# A nanobody against the UPF0102 protein ENQ61_04885

The target was ENQ61_04885, a UPF0102 protein from Chloroflexota, possibly represented here by just one domain.

Target sequence: MANTKSTKHTPNKHHTGQRGETAAAAYLQANGYTIVGMNWRCKVGEIDIIARAADGLYVFVEVRTRESIDTAFESVTPHKREKMIRAAYAYADIHPDADENWRIDVIAVVLTLDQPIIQHVQDALDW

Starting nanobody: DVQLQASGGGSVQAGGSLRLSCVASQNISSKYRLGWYRQVPGSQRERVALIGKTFTLYAGSVEGRFTISRDNAKNSIYLQMNNLKPEDSAVYYCRARSRNTYWGQGTQVTVSS

The starting binder, a 113-residue VHH, had no reliable placement on the target. All structures and binding outcomes here were predicted from models, not measured. Residues are numbered sequentially along each chain, without an antibody numbering scheme. Every swap was made in the binder, and each design was built from and compared with the best so far, called the reference.

Design 1. Y32T/L57T put threonine at Tyr32 in CDR1 and Leu57 in CDR2, neither of which had assignable contacts. For this variant, we'd expect weaker binding than the reference's. Its placement was also uncertain, leaving the loss unexplained.

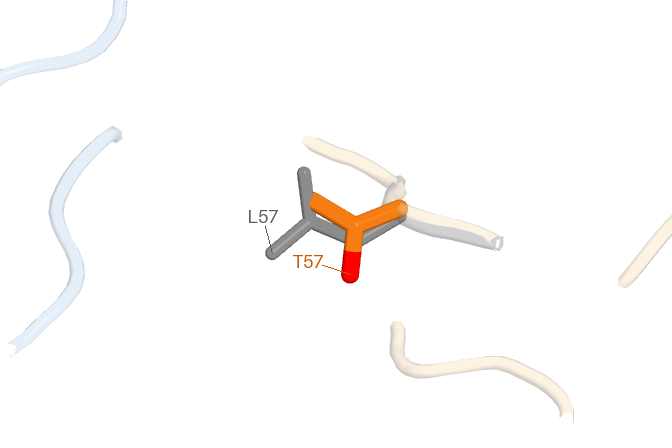
L57T, with the old binder laid onto the new pose and the old side chain gray and the new orange; target residues, blue in these close-ups, are too distant to appear. These views use one predicted model apiece and draw its polar contacts as dashes; some don't hold up in repeat predictions, and the text doesn't count them.

Design 2. L50F exchanged Leu50 in CDR2, whose partners were unknown, for an aromatic ring. The binding call was a predicted loss. No dependable pose emerged to show why.

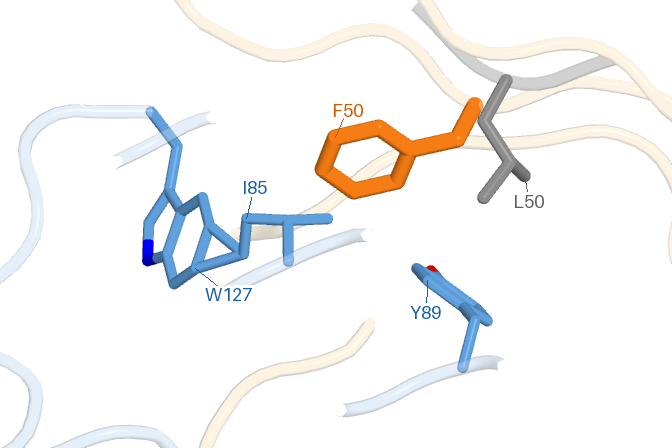
L50F with target Ile85, Tyr89 and Trp127.

Design 3. R33K replaced Arg33 in CDR1, also without known partners, while keeping its positive charge. The variant was predicted to associate less readily than the reference. It too lacked a trustworthy pose, so the starting design remained the reference.

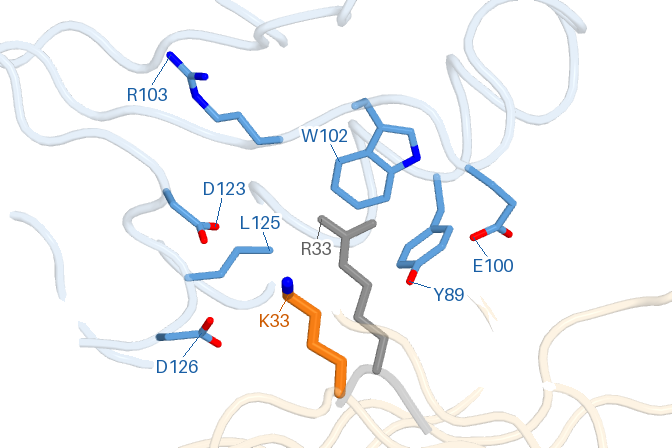
R33K with target residues including Tyr89, Glu100 and Trp102.

Design 4. L50Q/T101S made Leu50 polar and removed a methyl group from Thr101 in CDR3, both still unplaced. Here we'd expect stronger binding, and the pair was carried forward. A credible pose appeared: Gln50 lay against the target's helical Tyr89 and hydrogen-bonded to it, while Ser101 grazed target Glu100. Glutamine can offer tyrosine both a flat surface and a polar partner, which may have helped, but neither swap was tested alone.

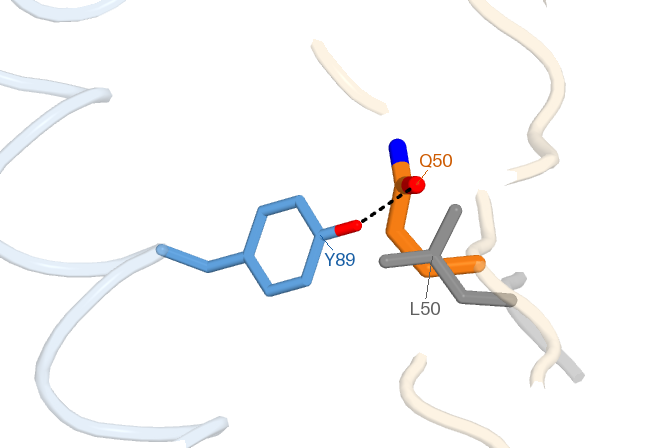
L50Q with target Tyr89.

Design 5. L57M altered the binder's Leu57, which rested against Arg86 and Tyr89 on the target helix. The binding call was a predicted loss. Methionine touched the same residues, so the contacts did not explain it, though a more flexible side chain may cost more to hold in place.

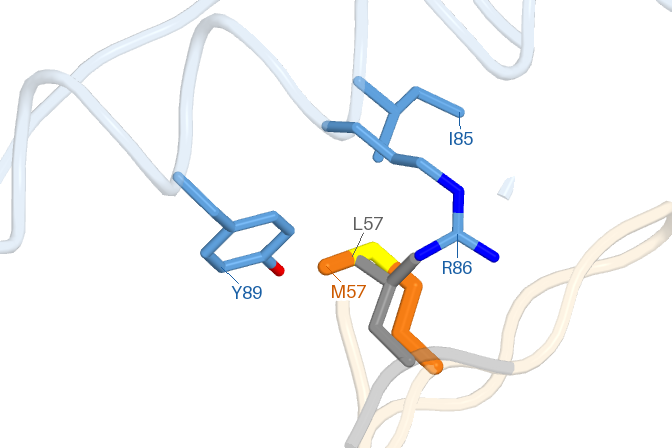
L57M with target Ile85, Arg86 and Tyr89.

Design 6. R33H replaced Arg33, which hydrogen-bonded to the backbone of target Trp102 and lay against that residue and Trp127. The variant was predicted to associate more readily and became the reference. His33 hydrogen-bonded to target Tyr89 and nestled against it and Trp127. In CDR3, Arg97 gained contact with target Tyr89 and Ser98 with Trp127, while CDR2's Lys53 and Phe55 lost their hold on Trp127. A compact polar ring probably suited this aromatic patch better than a long cation, and may have let CDR3 approach.

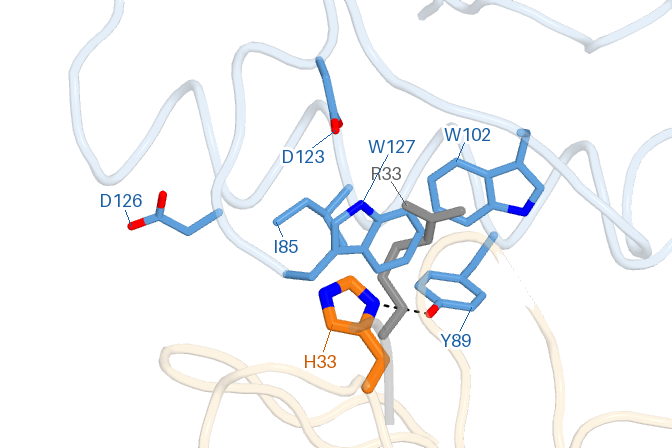
R33H with target residues including Tyr89, Trp102 and Trp127.

Design 7. S30D/H33R changed two CDR1 residues: Ser30, which brushed target Trp127, and His33, which engaged Tyr89 and Trp127. For this variant, we'd expect weaker binding. Asp30 found no steady partner, Arg33 returned to target Trp102, and the contacts recently gained by binder Arg97 and Ser98 disappeared. This looked like design 6 undone, although Asp30 may have contributed.

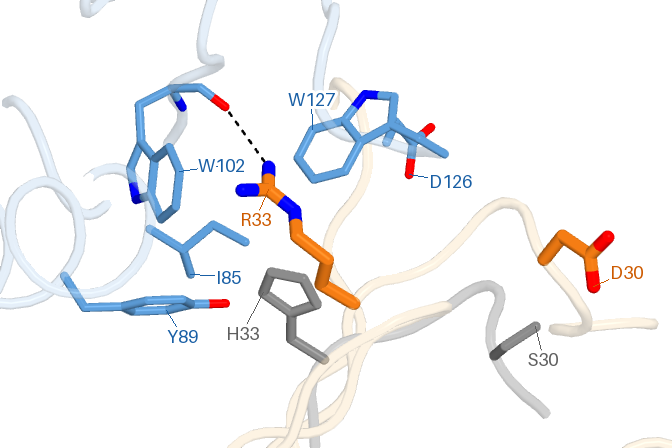
S30D/H33R with target residues including Tyr89, Trp102 and Trp127.

Design 8. S98N enlarged Ser98 in CDR3, which sat against target Trp127. The binding call was a predicted gain, and the swap was kept. Asn98 held the same contact, but binder Arg99 now formed a backbone-to-backbone hydrogen bond with Trp102 in a target strand, and binder Ser101 bonded to the backbone of Glu100. The benefit was probably indirect, with asparagine favoring a loop shape that met the target's main chain.

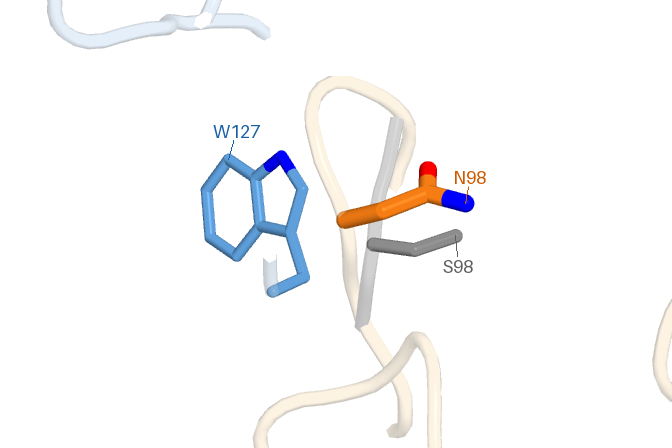
S98N with target Trp127.

Design 9. N98Y put a large aromatic side chain at Asn98, still lying against target Trp127. The variant was predicted to associate far less readily. Tyr98 left Trp127 and hydrogen-bonded to target Asp123. The bonds gained in design 8 vanished, and binder Arg97 switched its hydrogen bond from the backbone of target Asp99 to that of Trp102. Tyrosine seemed too bulky to preserve the loop's fit.

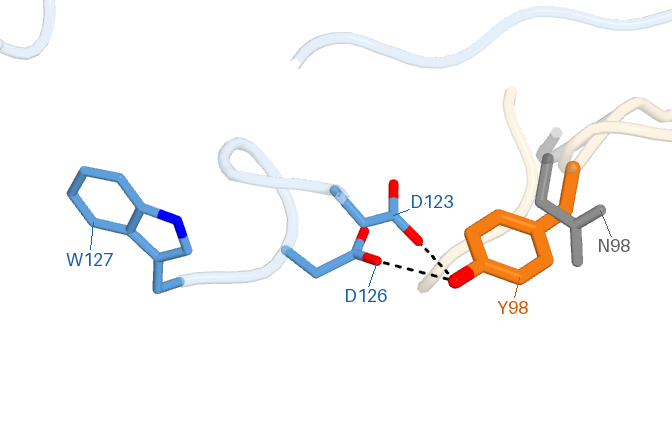
N98Y with target Asp123, Asp126 and Trp127.

Design 10. K53A/F55Q changed two CDR2 residues: Lys53, which only skimmed target Trp127, and Phe55, which covered Ile85 and Tyr89. Here we'd expect much weaker binding. The model could no longer place the binder reliably. Losing phenylalanine's hydrophobic cover of the helix was the likelier cause, though the swaps were not separated.

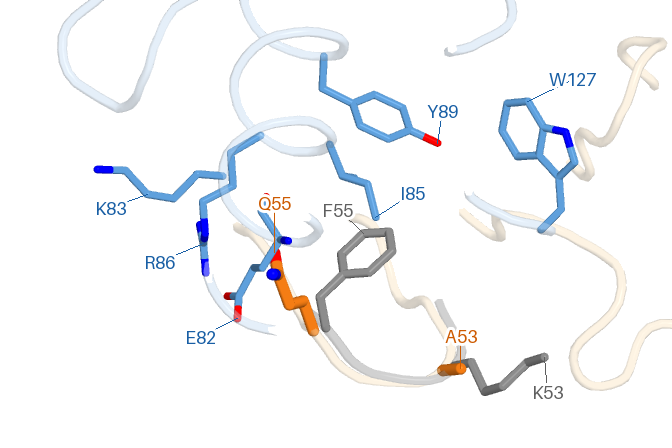
K53A/F55Q laid onto the earlier design's pose, with target residues including Ile85, Tyr89 and Trp127.

Design 11. S101R replaced binder Ser101, which hydrogen-bonded to the backbone of target Glu100. The binding call was a large predicted loss. Arg101 kept that bond, added one to the Trp102 backbone and formed a salt bridge with Glu100, while binder Arg95 lost its bond to the backbone of target Asp99. These contacts hardly explained so large a drop; another arginine may have crowded an already positive loop.

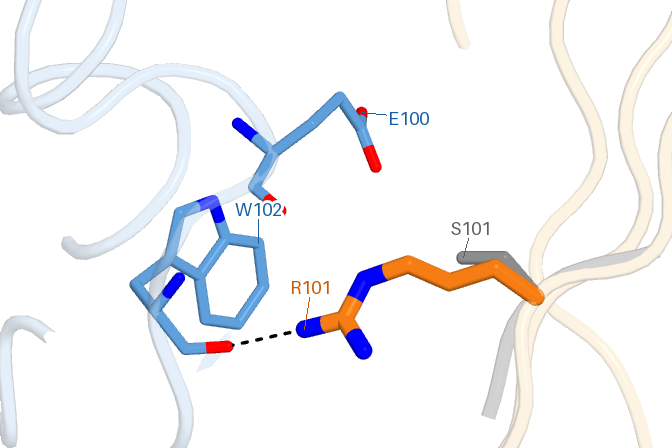
S101R with target Glu100 and Trp102.

Design 12. R97I/R99D removed two CDR3 arginines. Arg97 bonded to the backbone of target Asp99 and lay against Trp102 and Trp127. Arg99 used its backbone to bond with target Asn101 and Trp102, and sat near the like-charged Arg103. The variant was predicted to associate far less readily, and no credible pose remained. Isoleucine could not supply arginine's side-chain hydrogen bond, and aspartate may have been unwelcome near the target's acidic residues; either could have mattered.

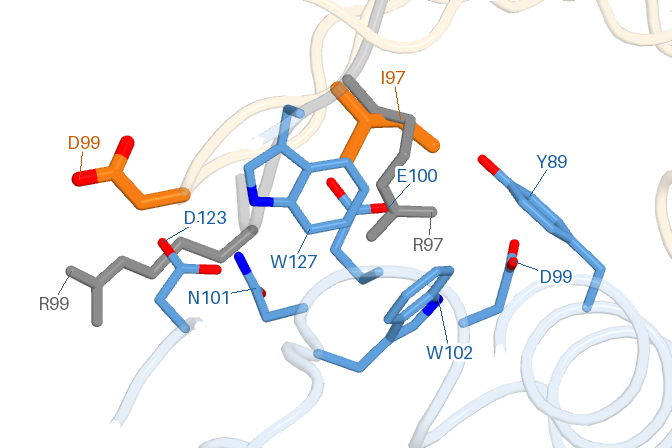
R97I/R99D laid onto the earlier design's pose, with target residues including Asp99, Trp102 and Trp127.

Design 13. K53S/R99I changed Lys53, at the fringe of target Trp127, and Arg99, with its backbone bonds to Asn101 and Trp102. We'd expect binding on par with the reference's, and the reference stayed unchanged. Ser53 remained peripheral. Ile99 kept the Asn101 bond but not the Trp102 one, and settled against target Leu57, Arg103 and Asp123, while framework Arg47 lost its packing against target Asp93. New packing and relief from charge repulsion may have offset the losses.

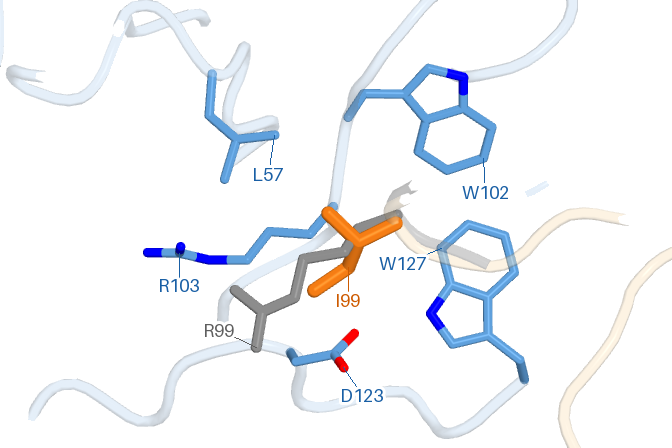
R99I with target Leu57, Trp102, Arg103, Asp123 and Trp127.

Design 14. Q50W enlarged Gln50, which lay against target Tyr89 and hydrogen-bonded to it. The binding call was a large predicted loss. Trp50 preserved both interactions and reached target Ile85, but its neighbors paid: binder Phe55 left Tyr89 and touched Glu82, Arg47 lost its packing against Asp93, and Arg97 again traded the Asp99 backbone for that of Trp102. The indole probably took too much room, consistent with phenylalanine's earlier showing here.

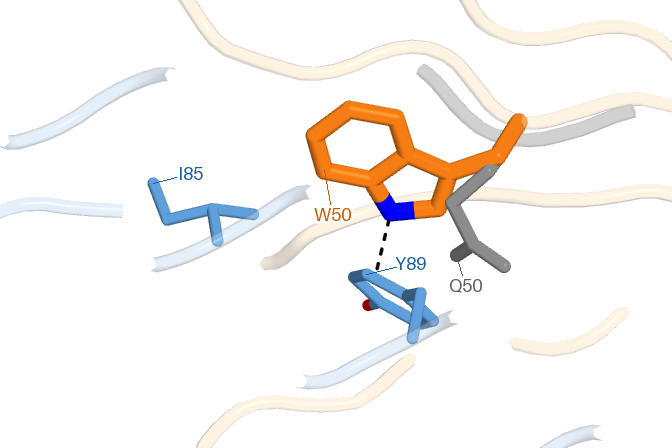
Q50W with target Ile85 and Tyr89.

Design 15. Y32N/R99G changed Tyr32, in glancing contact with target Trp127, and Arg99, whose backbone bonded to Asn101 and Trp102. The variant was predicted to associate far less readily. Asn32 stayed marginal, and Gly99 merely brushed target Glu100 and Asn101. The pose shifted, with binder Lys53 and Phe55 meeting Trp127 as Asn98 left it. Glycine may have loosened CDR3 in a way isoleucine had not, although Tyr32 could also have supported the loops.

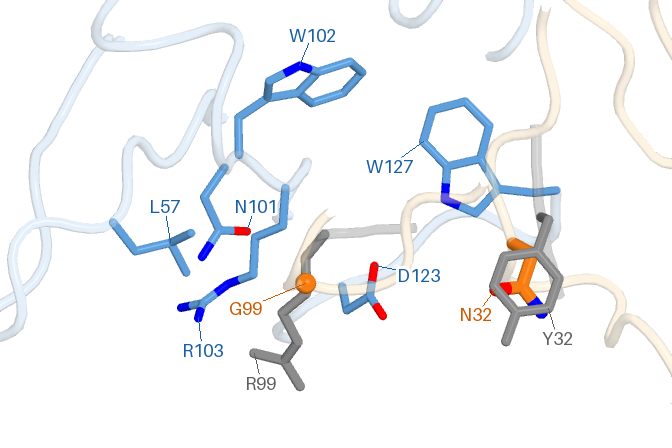
Y32N/R99G with target residues including Asn101, Trp102 and Trp127.

Design 16. K31F/R97Y introduced aromatic rings at CDR1's Lys31, which scarcely reached target Trp127, and at Arg97, which engaged Asp99, Trp102 and Trp127. For this variant, we'd expect much weaker binding. Its placement was uncertain. As in design 12, suspicion fell on the loss of Arg97, which can lie along tryptophan rings while donating a hydrogen bond, but Phe31 could not be excluded.

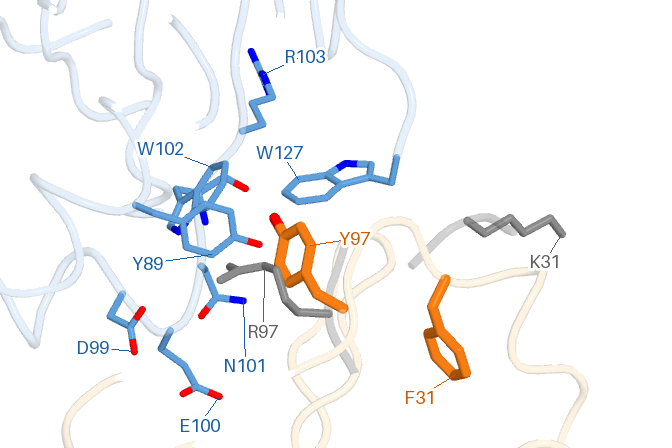
K31F/R97Y laid onto the earlier design's pose, with target residues including Asp99, Trp102 and Trp127.

Design 17. T56E/R97A changed CDR2's Thr56, in faint contact with target Arg86, and truncated Arg97, the partner of Asp99, Trp102 and Trp127. The binding call was a large predicted loss. Glu56 made no lasting contact, and Ala97 only grazed target Glu100. The binder shifted: His33 met target Trp102 and Lys53 met Asp126 and Trp127, while Arg47 and Asn98 lost packing and Arg95 lost its bond to the Asp99 backbone. This again suggested that Arg97 anchored the pose, though it was never changed alone.

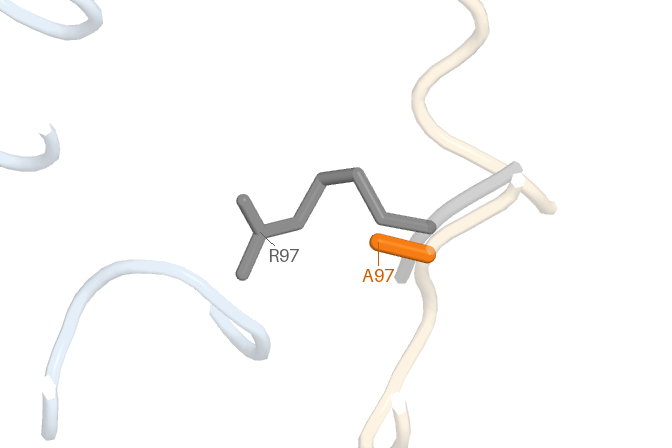
R97A, with the old binder laid onto the new pose and no target residue near enough to draw.

Design 18. K53R/R95H changed Lys53, at the edge of target Trp127, and CDR3's Arg95, which held Asp99 by a salt bridge and a hydrogen bond to its backbone. The variant was predicted to associate far less readily. Arg53 gained a salt bridge with target Asp126 and a bond to the Trp127 backbone, but His95 merely skimmed Glu100. Binder Arg97 switched to the Trp102 backbone, and the bonds gained in design 8 disappeared. New contacts from binder Phe55 to Glu82 and binder Trp103 to Glu100 did not compensate. Shorter, mostly neutral histidine probably could not hold Asp99, although Arg53 may also have pulled the binder askew.

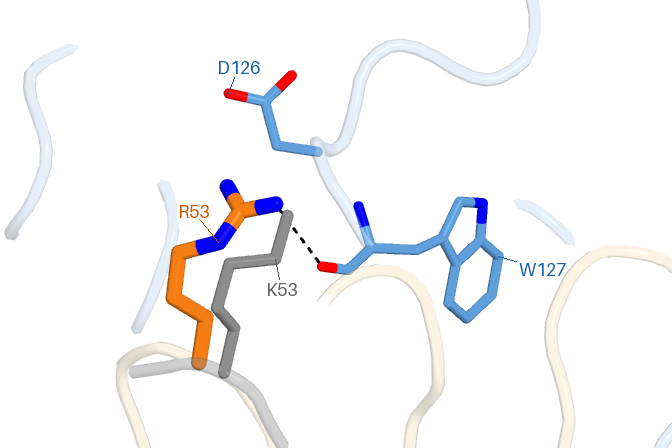
K53R with target Asp126 and Trp127.

The best overall was design 8, carrying R33H/L50Q/S98N/T101S. It was predicted to bind far better than the start, with a confidently modelled interface.

Final nanobody: DVQLQASGGGSVQAGGSLRLSCVASQNISSKYHLGWYRQVPGSQRERVAQIGKTFTLYAGSVEGRFTISRDNAKNSIYLQMNNLKPEDSAVYYCRARNRNSYWGQGTQVTVSS

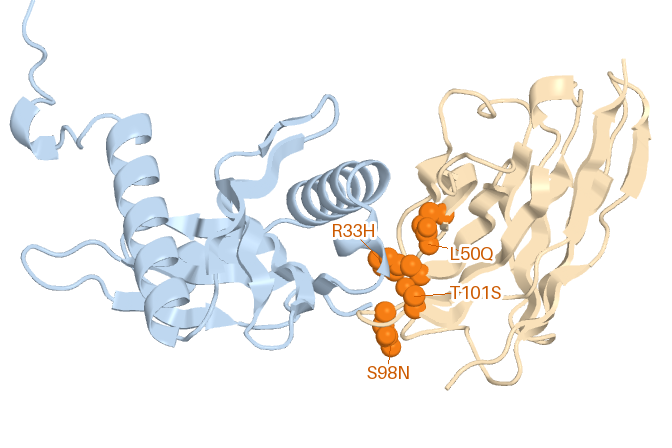
The whole final complex, with the target pale blue, the binder pale orange and the side chains that differ from the start as orange spheres.

The predictions favored a binder that surrounded the target's Tyr89. Moderately sized polar side chains, His33 and Gln50, supplied both packing and hydrogen bonds there. Hydrophobic Phe55 and Leu57 covered the same helix, reaching target Ile85 and Arg86 respectively, and framework Arg47 lay against Tyr89 while forming a salt bridge with Asp93.

They also favored a CDR3 fitted to the target's stretch from Asp99 to Trp102. That meant arginine at binder position 95 for the charge of Asp99, arginine at 97 for its backbone and the nearby tryptophans, and asparagine at 98 against Trp127. The binder's Arg99 backbone, Asn100 and small Ser101 completed the hydrogen bonding. Binder positions 53 and 99 had some latitude, accepting serine and isoleucine together.

The models disfavored aromatic bulk at binder positions 50 and 98, long cations at 33 and 101, and methionine at 57. Paired swaps that removed Phe55, Arg95 or Arg97, or put glycine or aspartate at 99, also fared badly. An extra salt bridge or hydrogen bond did not improve predicted binding when it came at the expense of neighboring contacts.